A phenylalanine sitting in a loop beside a tyrosine was the most distinctive residue of this site on the addiction module toxin from the Patescibacteria group. The site also took in strands and helices rich in aromatic and aliphatic side chains, with charged residues among them. The binder was a nanobody, numbered here sequentially along its chain. Every structure and every effect on binding described below was computed, not measured.

Target sequence: MYSIIRTKAFERSYKRLKQSGMKEQVIDSLKNVIDTLASGKTLASNHRDHKLTGYFSEYRECHVRPNLLLVYQIDHGNLILILVDIGSHPYLFG

Starting nanobody: QVQLVETGGGLVQTGGSLRLSCKASGRTDEILFVGWFRQAPGKERDFVAKILVDVGITTYADSVKGRFTISRDNASNMVYLLMNNLKPEDTAVYYCAAKLRPGYSLDRAETWDYWGQGTQVTVSS

The two are predicted to dock like this:
Amino acid sequence: MYSIIRTKAFERSYKRLKQSGMKEQVIDSLKNVIDTLASGKTLASNHRDHKLTGYFSEYRECHVRPNLLLVYQIDHGNLILILVDIGSHPYLFG
Amino acid sequence: QVQLVETGGGLVQTGGSLRLSCKASGRTDEILFVGWFRQAPGKERDFVAKILVDVGITTYADSVKGRFTISRDNASNMVYLLMNNLKPEDTAVYYCAAKLRPGYSLDRAETWDYWGQGTQVTVSS
């Protein structure tokens, strides 16, 4: 439905997480979150999806796992999902 | 390590235009955002604009929307700030900044990782 664009930051962070032993259940959770967002649907409440504040307000974060966050943007007008970065809260926002 | 160098500042009359350039060098492949801030005498560094460098999505402070355009040339690691319809209140030192990770409040100068030395823009009446 939506075209998916990955930043270089997202690609590097994802590769690092996989190389450090990210479990298959976590990978599946991430895929489900991405597929849900790319279909234009809202995430279930357990993902704690919300807008970031300030001039970062067009970006959102959600929890793939309690300690693993996805930072993303959706451009509904152009049907684009942008995967900005992924990681722990300290890594992303520290 | 990232180094940023601004050029293109100067003196311009009200209603005029100026284009600032920011050249990035070093570990430029790790830059997520490039932004422009400005600091007038006696004031804090204020957010002007930012660009998500891989995608080209831009964000502007309300005070410059419609007058300023941030853009990037990926091949040259250059980011530009085209400033049109300049006003005396745009007078400031303009700084280029880089951010390697997402962050809270990217409108706040203290959240950015690397800074240029700044270039003076003076808008005369």

In the starting model, that phenylalanine, target F56, met binder F33 of CDR1, K50 of CDR2 and L106 of CDR3. This nanobody served as the first working design.

## Variant 1: F33->D + G103->R

Binder F33 lay against target F56 and Y59, while G103 in CDR3 grazed target F56, L92 and F93. The predicted effect was strongly negative, and no reliable pose emerged. Placing two charges against largely nonpolar surfaces probably carried a desolvation cost, though neither mutation could be blamed alone.

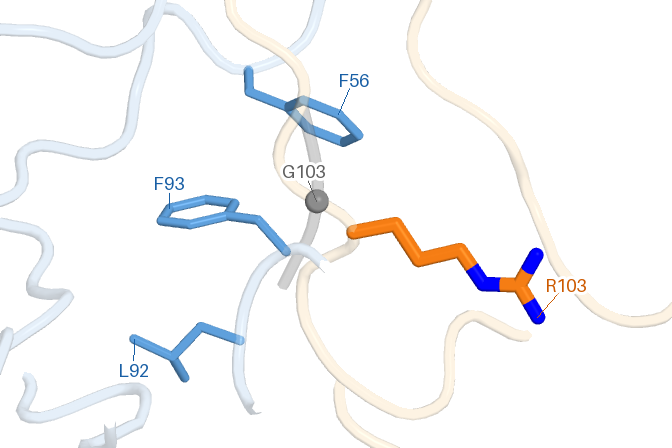
G103->R, with the old residue in gray, the new one in orange, and target F56, L92 and F93 in blue. These views use one predicted model apiece and draw its polar contacts as dashes; the discussion ignores those that don't recur across predictions.

## Variant 2: E30->R + D54->N

In CDR1, E30 brushed target R12. In CDR2, D54 rested on target T7 and K8, forming a salt bridge with K8 and a hydrogen bond to its backbone. The pair was predicted to destabilize the complex greatly. The nanobody could not be placed with confidence, perhaps because it had lost two acids and gained an arginine opposite two basic residues.

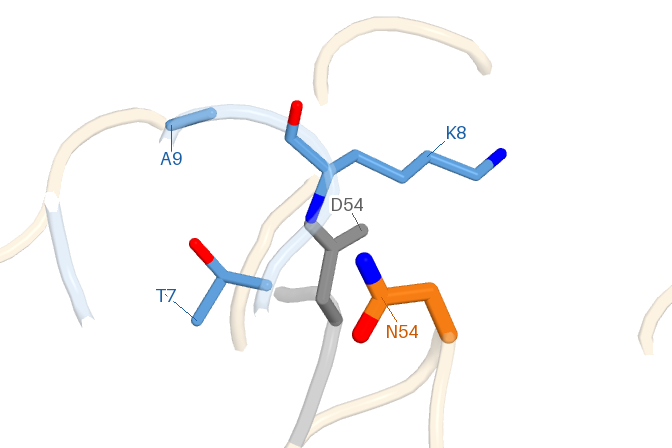
D54->N beside target T7, K8 and A9.

## Variant 3: R101->L

R101 in CDR3 leaned on target Y91 and hydrogen-bonded to its backbone. Leucine had a strongly negative predicted effect, leaving no dependable model of the complex. It has neither the reach nor the side-chain donors of arginine, which probably mattered here.

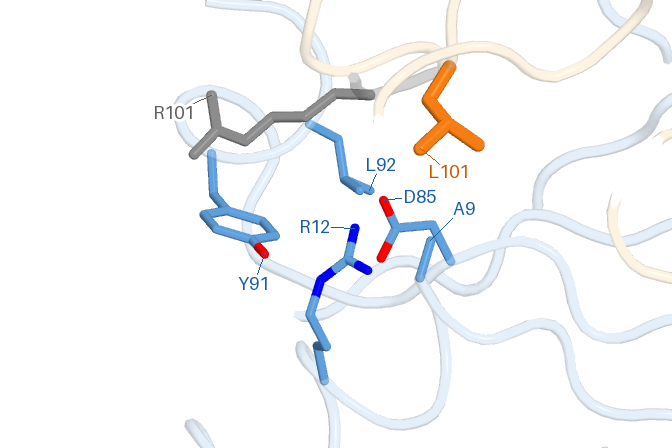
R101->L with target A9, R12, D85, Y91 and L92.

## Variant 4: I57->A

I57 in CDR2 pressed against target Q73 and I82. Trimming it was predicted to stabilize the complex, and this variant became the working design. Alanine only skimmed target Y59 and Q73, but binder G103 gained a backbone hydrogen bond with target L92. Removing a bulky, branched side chain may have let the nanobody settle more closely elsewhere.

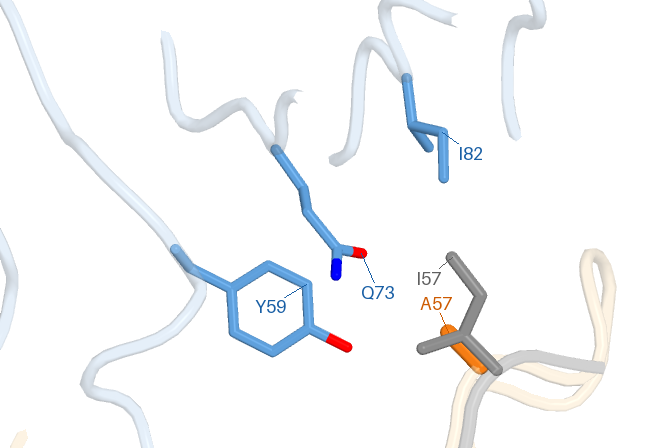
I57->A near target Y59, Q73 and I82.

## Variant 5: L32->A + D107->N

L32 in CDR1 covered target T7 and V84, and D107 in CDR3 lay against target Y55. Together the mutations had a large negative predicted effect, with no trustworthy pose. Alanine probably left a gap in the nonpolar packing, although the lost charge at position 107 could also have contributed.

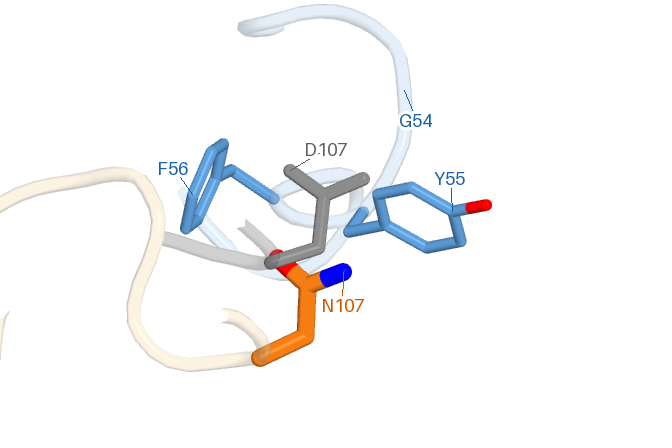
D107->N beside target G54, Y55 and F56.

## Variant 6: E30->D + S105->T

Both binder residues made only glancing contacts, E30 with target R12 and S105, in CDR3, with target T53. The predicted effect was negative. D30 still brushed R12, T105 grazed target T53 and F56, and binder D29 even gained a salt bridge with target K8. These contacts did not explain the decline.

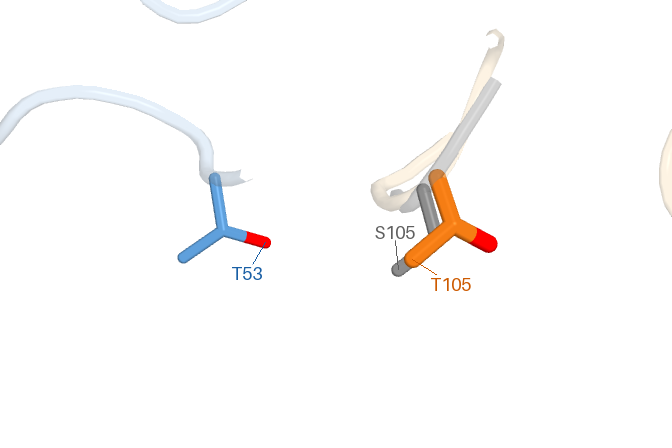
S105->T next to target T53.

## Variant 7: P102->Y + Y104->V

In CDR3, P102 nestled among target F56, V71, D85 and L92. Binder Y104 contacted target L52, H89 and F93 and hydrogen-bonded to target E61. This combination was predicted to destabilize the complex.

Y102 reached target L52, Y59, V71 and F93, whereas V104 kept only F93. Elsewhere, binder L32 and R101 lost their packing against target T7 and Y91, respectively, and binder D54 lost its salt bridge with target K8. The large new ring may have displaced the nanobody, but its effect could not be separated from that of the valine.

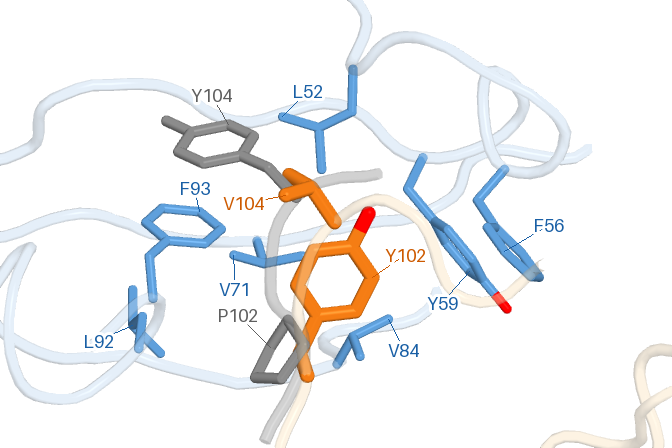
P102->Y + Y104->V among target L52, F56, Y59, V71, L92 and F93.

## Variant 8: P102->M + Y104->R

The same two binder residues changed again, the proline over target V71 and L92 and the tyrosine bonded to target E61. The predicted effect was positive, and both mutations entered the working design.

M102 spread across target L52, F56, Y59, V71 and F93, R104 made only light contact with F93, and binder K99 came to rest on target F56. Flexible methionine plausibly fitted this hydrophobic patch better than a rigid ring, although the gain belonged to the pair.

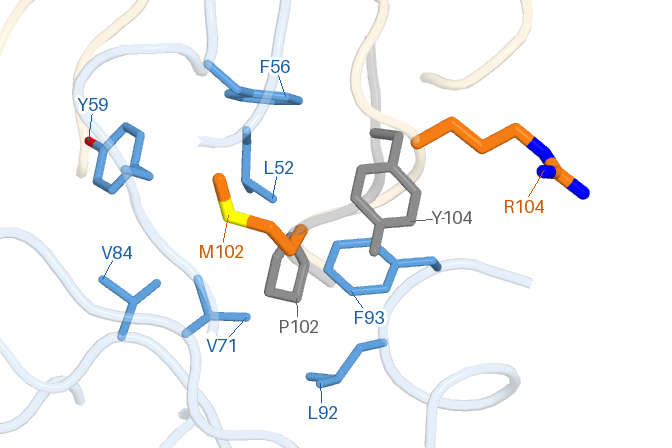
P102->M + Y104->R among target L52, F56, Y59, V71, L92 and F93.

## Variant 9: D54->E + D107->Y

Binder D54 engaged target T7 and K8, while D107 sat against target Y55. Enlarging both was predicted to destabilize the complex severely. E54 retained the packing and the hydrogen bond but not the salt bridge, and Y107 left Y55 for faint contacts with target T53, F56 and S57. Binder K50 lost its hold on target Y55 and F56, as did binder L52 on target Y59. The added bulk may have unseated CDR2.

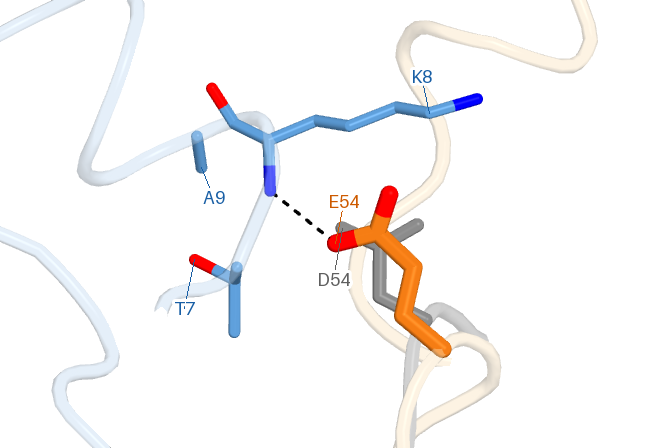
D54->E beside target T7, K8 and A9.

## Variant 10: M102->Y

Binder M102 occupied the patch formed by target L52, F56, Y59, V71 and F93. With tyrosine, the predicted effect was strongly negative and the pose uncertain. This single mutation supported the suspicion from variant 7 that a bulky ring with a polar tip suited the position poorly.

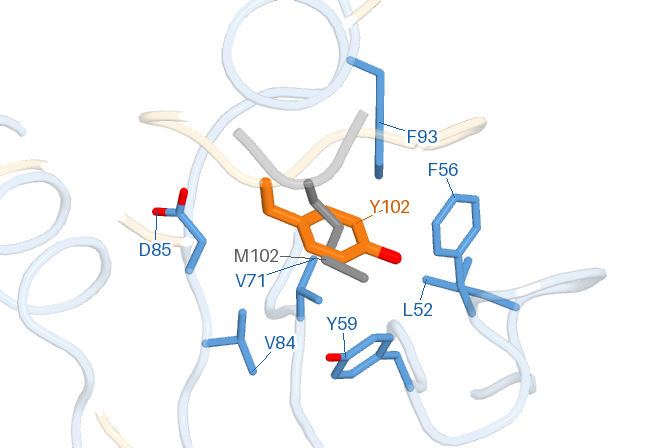
M102->Y with target L52, F56, Y59, V71 and F93.

## Variant 11: L52->I

The binder's own L52, in CDR2, touched target T7 and Y59. Its isomer was predicted to stabilize the complex and was carried forward. I52 kept only Y59, but binder K50 gained a hydrogen bond to that tyrosine, and binder V55 and L106 gained packing against target I5 and Y55, respectively. In exchange, binder F33 eased away from Y59, and K50 released target Y55 and F56. Branching nearer the backbone apparently redistributed contacts across the loops.

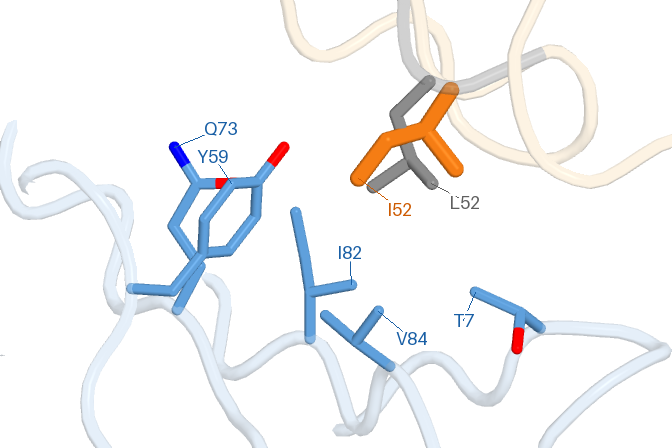
Binder L52->I near target T7, Y59, Q73, I82 and V84.

## Variant 12: L32->M + R104->M

Binder L32 lay on target T7 and V84, and R104 now shared a backbone hydrogen bond with target F93. Two methionines gave a strongly negative predicted effect. M32 exchanged T7 for target A9, and M104 touched F93 without the hydrogen bond. Binder V55 picked up T7, while binder L106 lost target Y55. Either the loss of leucine's shape or that of arginine's charge could have been responsible.

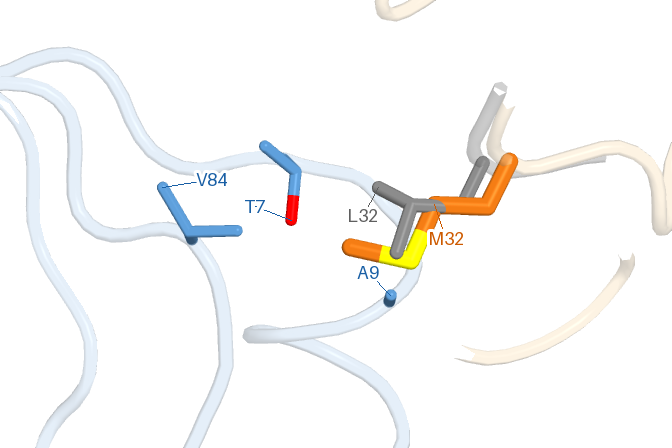
L32->M with target T7, A9 and V84.

## Variant 13: F33->L

By this stage, binder F33 only grazed target Y59. Leucine was predicted to destabilize the complex greatly, and no credible pose was found. So light a contact hardly explained the result, but the ring may have supported the nanobody's own loops, which would also fit variant 1.

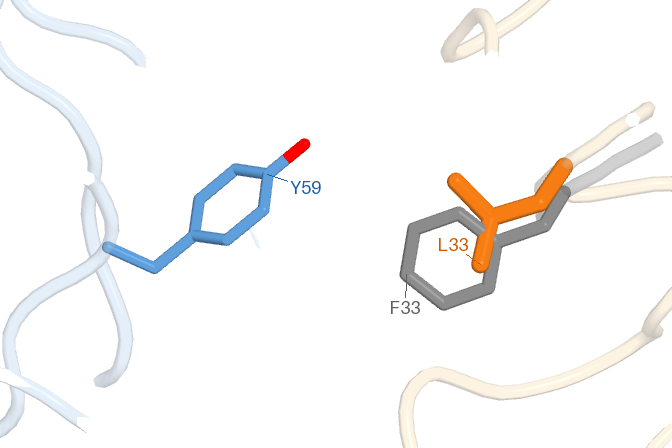
F33->L next to target Y59.

## Variant 14: R101->Y

Binder R101 still rested against target Y91. The predicted effect of tyrosine was strongly negative, with no well-defined complex. Since both an aliphatic and an aromatic replacement had fared badly, the position probably depended on arginine's charge or long polar reach.

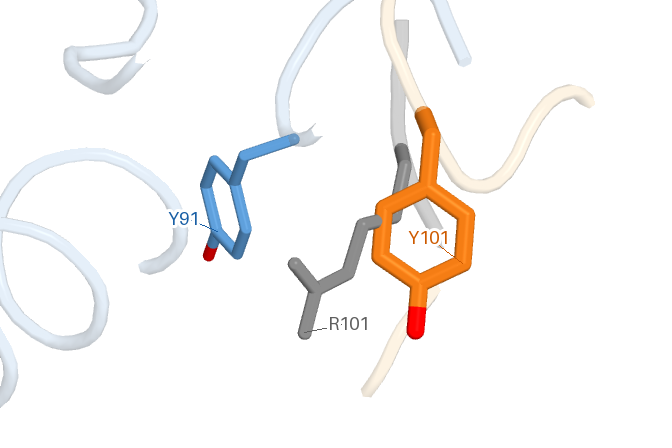
R101->Y next to target Y91.

## Variant 15: R104->H

Binder R104 was linked to target F93 through a hydrogen bond between their backbones. Histidine had a negative predicted effect. That bond disappeared, leaving marginal contacts with target F56, F93 and G94. The shorter, mostly neutral side chain may have changed how the loop lay against the target's C-terminus.

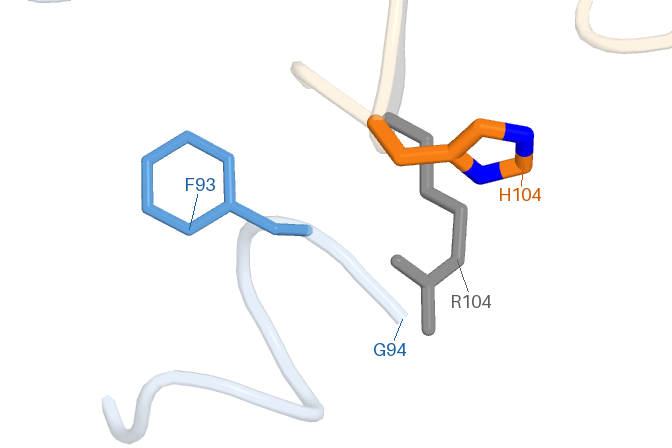
R104->H beside target F93 and G94.

## Variant 16: L100->V + M102->P

In CDR3, L100 had no consistent target contact, while M102 lay on target F56, V71 and F93. The two mutations, one restoring the original proline, were predicted to stabilize the complex and were kept.

P102 contacted target V71, D85 and L92, and its backbone hydrogen-bonded to target Y59. Binder F33 regained Y59, and binder F47 and K50 closed on target F56. Binder D29 lost its hydrogen bond to target R12, and binder K50 and I52 let go of Y59. Proline may have stiffened CDR3 in a favorable shape, though its share could not be separated from valine's.

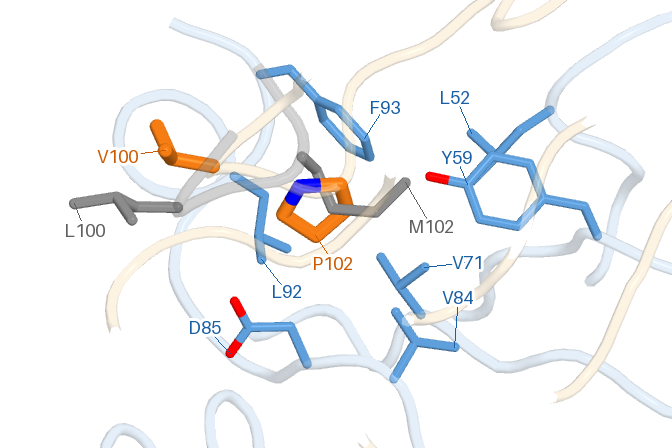
L100->V + M102->P with target L52, Y59, V71, D85, L92 and F93.

## What the predictions favored

Variant 16 was the best design overall, with far better predicted binding than the start and a confidently modelled interface. It carried L52->I + I57->A + L100->V + Y104->R.

Final nanobody: QVQLVETGGGLVQTGGSLRLSCKASGRTDEILFVGWFRQAPGKERDFVAKIIVDVGATTYADSVKGRFTISRDNASNMVYLLMNNLKPEDTAVYYCAAKVRPGRSLDRAETWDYWGQGTQVTVSS

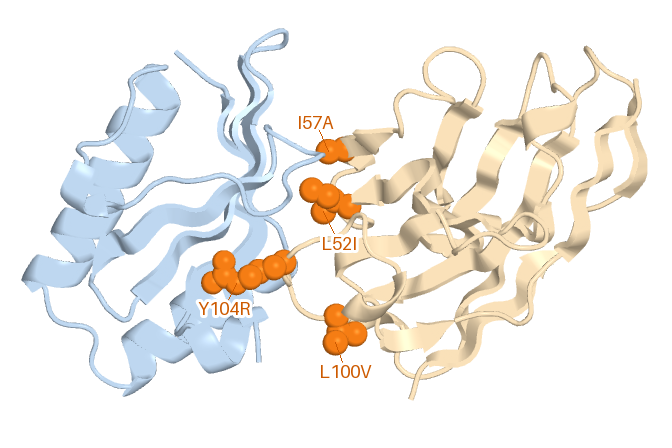
The final complex, with the target in pale blue, the binder in pale orange, and side chains that differ from the start as orange spheres.

The predictions favored a binder that surrounded the target's aromatic Y55, F56 and Y59, using F33, F47, K50, T59, L106 and D107. Position 33 did best as phenylalanine, even when its contact was light. In CDR3, they favored arginine at 101 against target Y91, and proline or methionine at 102 over target V71. Arginine was preferred to histidine at 104, and in the final model it formed a salt bridge with target E61 and a hydrogen bond with target H89. In CDR2, they favored isoleucine at 52 and a small side chain at 57.

Leucine at 32, aspartate at 54 facing target K8, glycine at 103 and aspartate at 107 also appeared worth keeping, although each was changed only as part of a pair. The clearest choices to avoid were leucine at 33, leucine or tyrosine at 101, and tyrosine at 102, each of which alone was predicted to destabilize the complex severely.